Client: The target is 2-amino-3,7-dideoxy-D-threo-hept-6-ulosonate synthase from Archaea.

Target sequence: MAKSDLLNKIINPKTGRTLIVPMDHGIGMGPIKGLENMTDTIDKMAKGGANAVLFHKGIAKHCMKGRKDVAMIIHLSASTSVSVDPNAKVLICTPEEAKALGATAVSVHINIGSLTEQQQLKDLGWVSGECERLGLPLLAMMYVRGPNIKDPKEHVALAARTAFEAGADIIKVSYTGSIESFKKVTGGVDVPVVIAGGDKVSERESLQLVKDALAAGAAGVCMGRNAFQSDNPTKTVRAVAKIIHENASVEEALQ

Starting minibinder: GREDIERAVYEVYTQGQAKVKDRKGNLWMGVLMPDTPVLHRASEMEIFDSREDLREYLLKNFA

Co-folded model of the target and the binder:
């Protein structure tokens, strides 16, 4: 299957947009609320109309249960909350292993500004090369944090551009606080950009973030806890999908 | 005190981690995973929805 066919399972070719639900929190924090039963949560995301779900290879192997109604992104990076340096992401899976497990795409996490940024950029470059060889899409999850960072928002455009130049096919970054500032982020790259969900907030606030992301030129969102920790996760995902793929207003989506 | 708590919250969200002492002098680690603030010490772990929830918890319980 060509890389463009795999990308079309994630980026809806009719809208050019996507709703990705990252569910990779368990490796770093354990079975947090909403992720105790991964098979059940994956089902809720799929039934709500998420384009893709994202998690590590153990979840892919044991909890995907052969379903094909949602694309699977296998996340390659890990750290734990109890590490001496939780910013120090390492690879725990290869693109080739992820492909063998049936991944539609792979993802990596890069902490720009961290003490181990050099190793993480080396990992990004290696994964990018392997993804090109294997015909796999690459989602780069780019974050800004480290001992010399004063305001992460000031470096989001740099983080996105770094991922683009490294060969990412989709870029996830944090929102910068305004449509105007985020247009500088999306304007600096030529691949789809999705906004991370950030803090867990009200459903209305989540939907407004989705509207603002699209207005800022994002291709959608990569929304985790605001999806799977909502009061009705399937309904929340459906509401987000209406905004992303049907141009619903926040009020229409809340109905 | 309050200054130490504001510094810790700031460092969690800029550096990804910070150390903070409770009222008994016990050292806790605050971390951001990757958008989820977590506060832990030994076998104790508190997970927060947001920056403001972390901040309010620390002001209430650690100040």

Consultant: Every structure and binding effect here is inferred by computation rather than observed.

Client: What does L32->E/P34->Y do to the binder? L32 lies against target R145, and loop residue P34 against target H109 and Y143.

Consultant: The modelled interaction gets weaker. Both positions keep their backbone hydrogen bonds to R145, but E32 loses the packing and Y34 turns toward target D24, H25 and M29. Tyrosine may be too large for proline's place, though either substitution could be responsible.

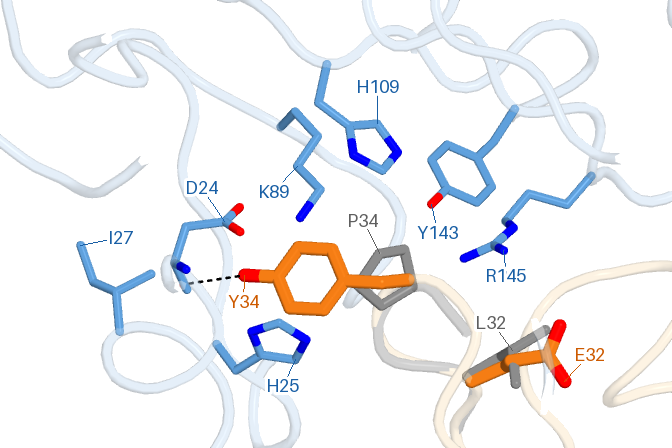
L32->E/P34->Y near target R145, H109 and Y143, with old side chains gray, new ones orange and target residues blue. These views use one predicted model apiece and draw its polar contacts as dashes; the discussion ignores those that don't recur across predictions.

Client: And Y10->V/D35->S/S50->Q? Y10 hydrogen-bonds to the backbone of target K150, D35 bonds to target Y143, G198 and R225, and S50 touches target D199.

Consultant: This variant is a poorer predicted binder. V10 has no lasting contact, while Q50 still touches D199. Serine at 35 drops the bonds to Y143 and G198, plausibly because it is shorter and lacks the carboxylate.

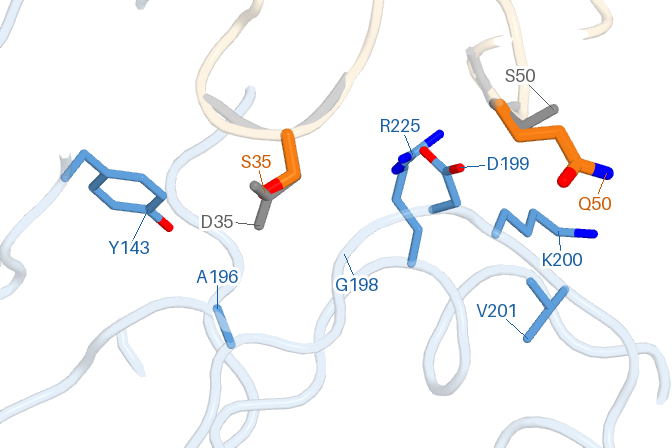
D35->S/S50->Q beside target Y143, G198 and D199.

Client: What about S50->D alone, in that loop against target D199?

Consultant: It is computed to be highly unfavorable. D50 stays against D199, and binder R51 loses its backbone bond to that residue. Repulsion between neighboring carboxylates is the likely cause.

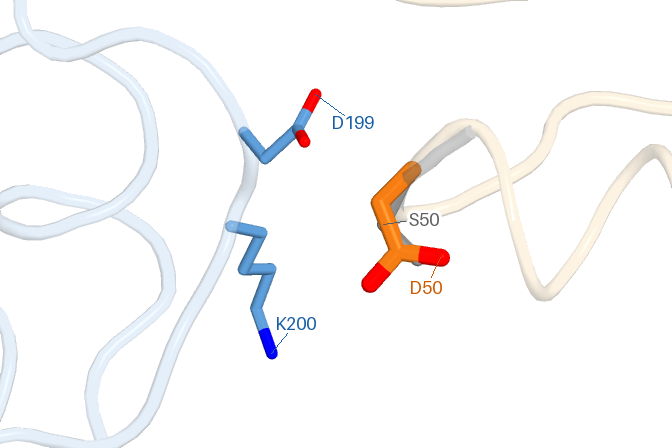
S50->D beside target D199 and K200.

Client: How does Y13->K/L32->P fare? Y13, in the first helix, hydrogen-bonds to target D199, and L32 holds target R145 from the second strand.

Consultant: The pair is predicted to be very harmful, and no reliable binding arrangement emerges. Proline lacks a backbone NH and could distort the strand, but there are no trustworthy contacts to check that against.

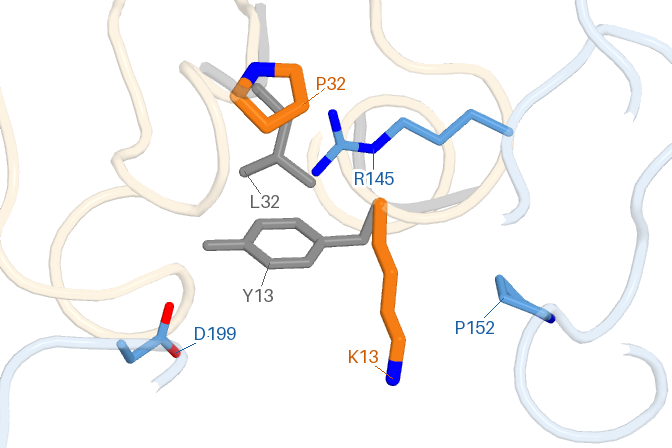
Y13->K/L32->P with target R145, P152 and D199.

Client: What of L32->F/M33->S/S50->I? L32 and S50 touch target R145 and D199, while M33 nestles among target G28, M29, T80 and S81.

Consultant: The modelled interaction gets much weaker, and the binder's placement is uncertain. Serine probably cannot fill the space methionine occupies, although the other substitutions may contribute.

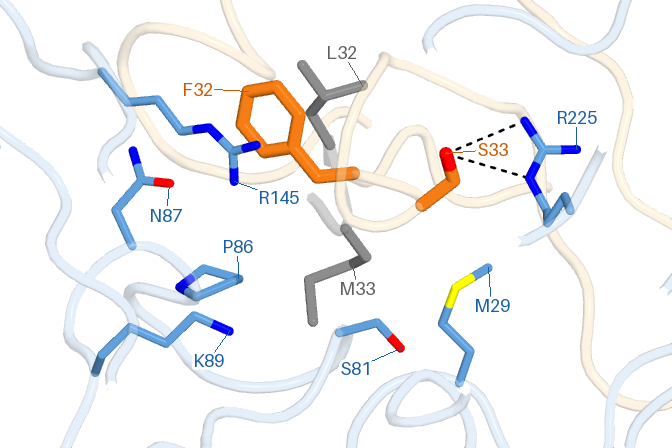
L32->F/M33->S near target M29, S81 and R145.

Client: And T14->Q/G16->L? T14 makes a backbone bond with target G146 and rests on target P152; G16, in a loop, only brushes target N87 and R145.

Consultant: That gives a far poorer predicted binder, with no dependable model of the complex. Glycine permits backbone shapes that leucine resists, so the loop may be strained.

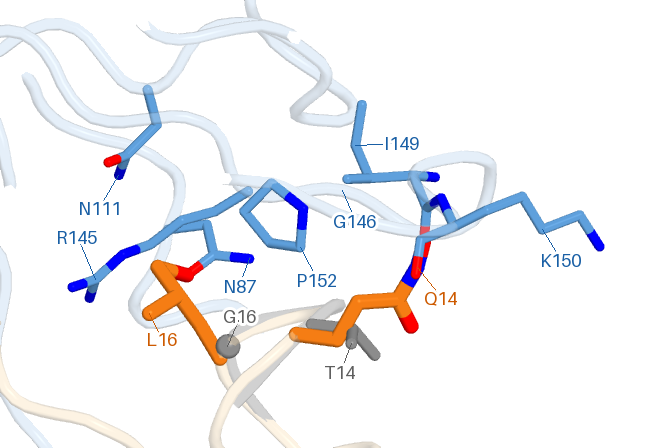
T14->Q/G16->L near target N87, G146 and P152.

Client: What happens with Y10->D, replacing the helix residue bonded to target K150's backbone?

Consultant: It is predicted to be helpful and becomes the baseline. D10 makes no persistent target contact, so the contacts don't explain the gain. Attraction to nearby lysine is only a possibility.

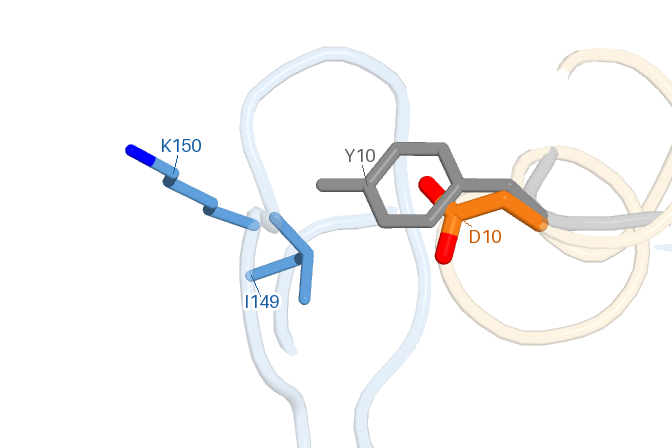
Y10->D beside target I149 and K150.

Client: How about Q17->E/H40->S/R51->Y? Q17 hydrogen-bonds to target D85, H40 bonds to target S81's backbone and covers V82, and R51's backbone bonds to target D199.

Consultant: Together they are computed to be strongly unfavorable. E17 puts negative charge next to D85, while S40 and Y51 hardly reach their partners. Repulsion and lost bonds probably both matter.

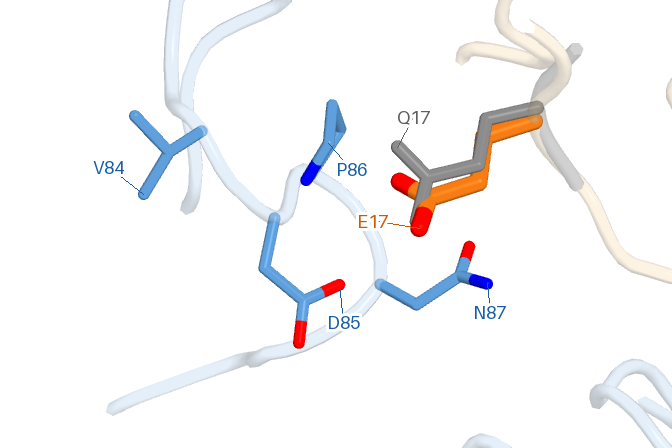
Q17->E beside target D85, P86 and N87.

Client: What does T14->S/Q17->Y do? T14 contacts target G146 and P152, and Q17, in the first strand, bonds to target D85.

Consultant: It is predicted to be harmless, with no clear gain, so the baseline stands. S14 keeps the G146 bond and adds one to target I149's backbone. Y17 trades its hydrogen bond for packing along target D85, P86 and N87, perhaps an even exchange.

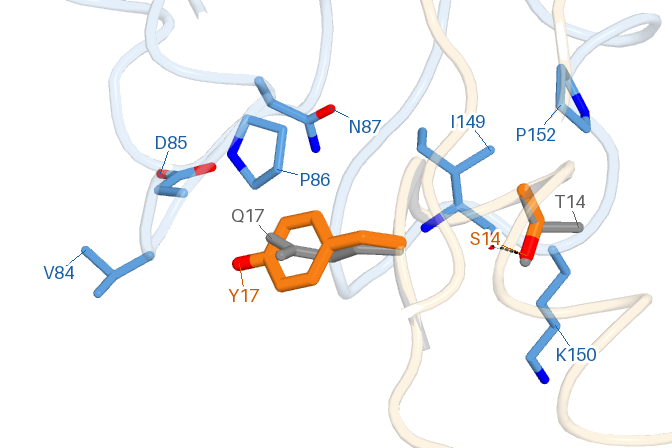
T14->S/Q17->Y near target D85, P86, I149 and P152.

Client: And D35->E/F48->A/D49->E? D35 sits against target Y143 and G198, D49 pairs backbones with target K200, and all three backbones bond to target R225.

Consultant: The modelled interaction gets substantially weaker. Both glutamates keep the old contacts, and E35 even adds a salt bridge to target K172, but A48 loses the R225 bond. Phenylalanine may support the fold that positions this backbone, though its effect isn't isolated.

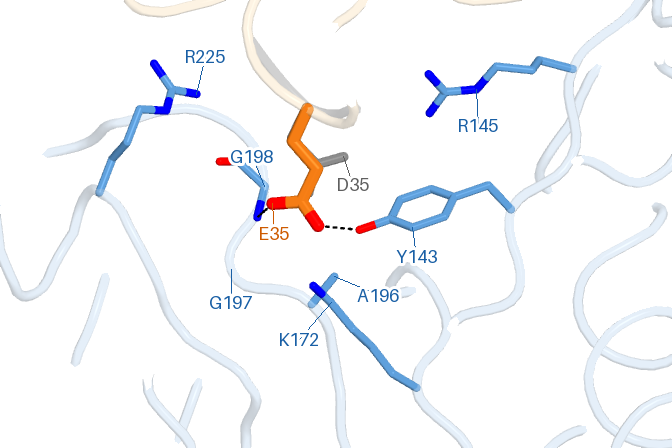
D35->E near target Y143, K172 and R225.

Client: What about Y13->L/L32->A, at the contacts with target D199 and R145?

Consultant: The result is a poorer predicted binder. L13 cannot supply tyrosine's hydrogen bond, and A32 keeps only its backbone bond to R145. Binder D35 and R51 also lose bonds to target G198 and D199, suggesting a looser fit.

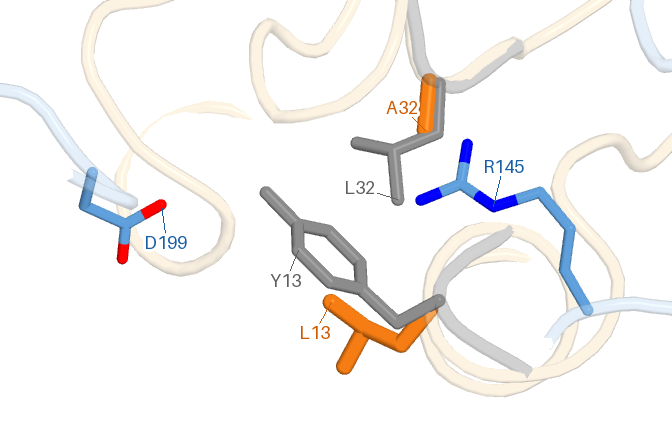
Y13->L/L32->A beside target R145 and D199.

Client: How does L27->E/P34->D fare? L27, on the second strand, has no regular target contact; P34 lies against target H109 and Y143.

Consultant: This is computed to be favorable, and both substitutions join the baseline. D34 forms a salt bridge with target K89 and a hydrogen bond to H109, which seemingly outweigh the like charge of nearby target D24. E27 makes no consistent contact, but an indirect contribution remains possible.

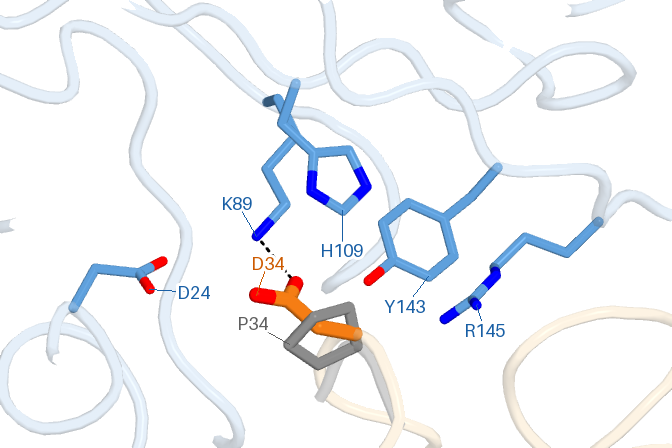
P34->D among target D24, K89 and H109.

Client: And G16->S/H40->F/M45->P? G16 grazes target N87 and R145, H40 holds target S81 and V82, and M45, on the fourth strand, skims those two and target M29.

Consultant: They are predicted to be severely harmful, leaving no credible bound structure. Proline could break the strand, phenylalanine cannot make histidine's hydrogen bond, and serine may strain the loop. These possibilities can't be separated.

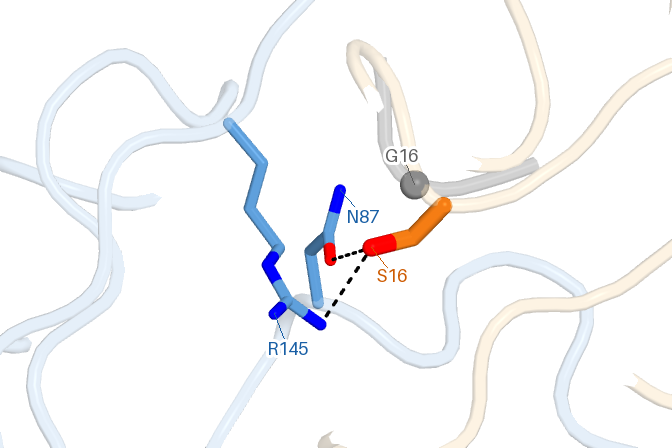
G16->S beside target N87 and R145.

Client: What of G16->I/L32->W, both next to target R145?

Consultant: The modelled interaction gets far weaker. I16 takes over binder Q15's place against target G146 and P147, binder Q17 shifts its bond from target D85 to V84, and W32 loses the packing on R145. The added bulk appears to rearrange the loop.

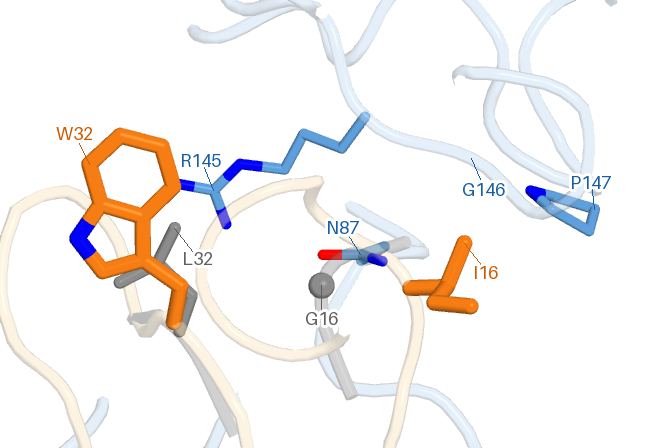
G16->I/L32->W near target R145, G146 and P147.

Client: And D10->E/Q17->Y/R51->L? D10 has no stable contact, Q17 bonds to target D85, and R51's backbone bonds to target D199.

Consultant: This is a better predicted binder and becomes the baseline. Y17 lies along target D85, P86 and N87, while E10 and L51 only graze K150 and D199. Binder Y13 leaves D199 for target P152, and binder D34 and I47 gain packing on target Y143 and I32. Broader packing may explain it, but Y17 brought no net gain alongside S14, so it can't take sole credit.

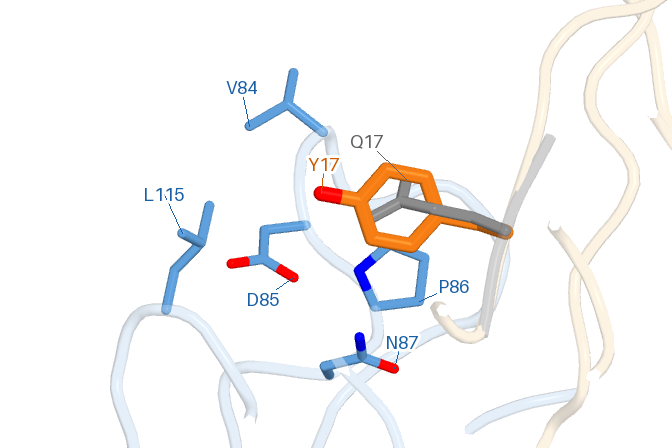
Q17->Y beside target D85, P86 and N87.

Client: Which design is best overall?

Consultant: The one carrying Y10->E/Q17->Y/L27->E/P34->D/R51->L. It is a far better predicted binder than the start, with a confidently modelled interface.

Final sequence: GREDIERAVEEVYTQGYAKVKDRKGNEWMGVLMDDTPVLHRASEMEIFDSLEDLREYLLKNFA

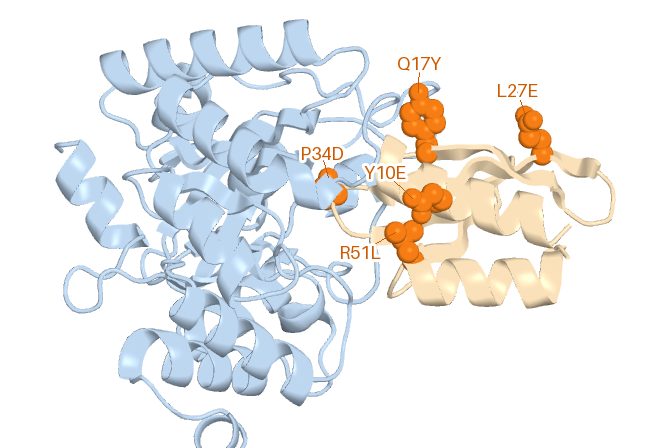
The final complex, with the target pale blue, the binder pale orange and side chains that differ from the start as orange spheres.

Client: So what does this target want from a binder?

Consultant: The predictions favor an interface centered on binder positions 32 to 36: leucine against target R145, methionine by M29 and S81, aspartates facing K89, H109 and Y143, and threonine bonding to R225. Around it, backbone bonds from binder 14, 15, 48 and 49 hold target G146, N87, R225 and K200.

Elsewhere on the binder, they favor glycine at 16, histidine at 40, phenylalanine at 48 and serine at 50. Tyrosine suits 13 and 17, and an acidic residue suits 10. They disfavor aspartate at 50 beside target D199, and probably an acid at 17 beside D85, bulk at 16 and proline within strands. Only Y10->D and S50->D are tried alone, so the other preferences are more tentative.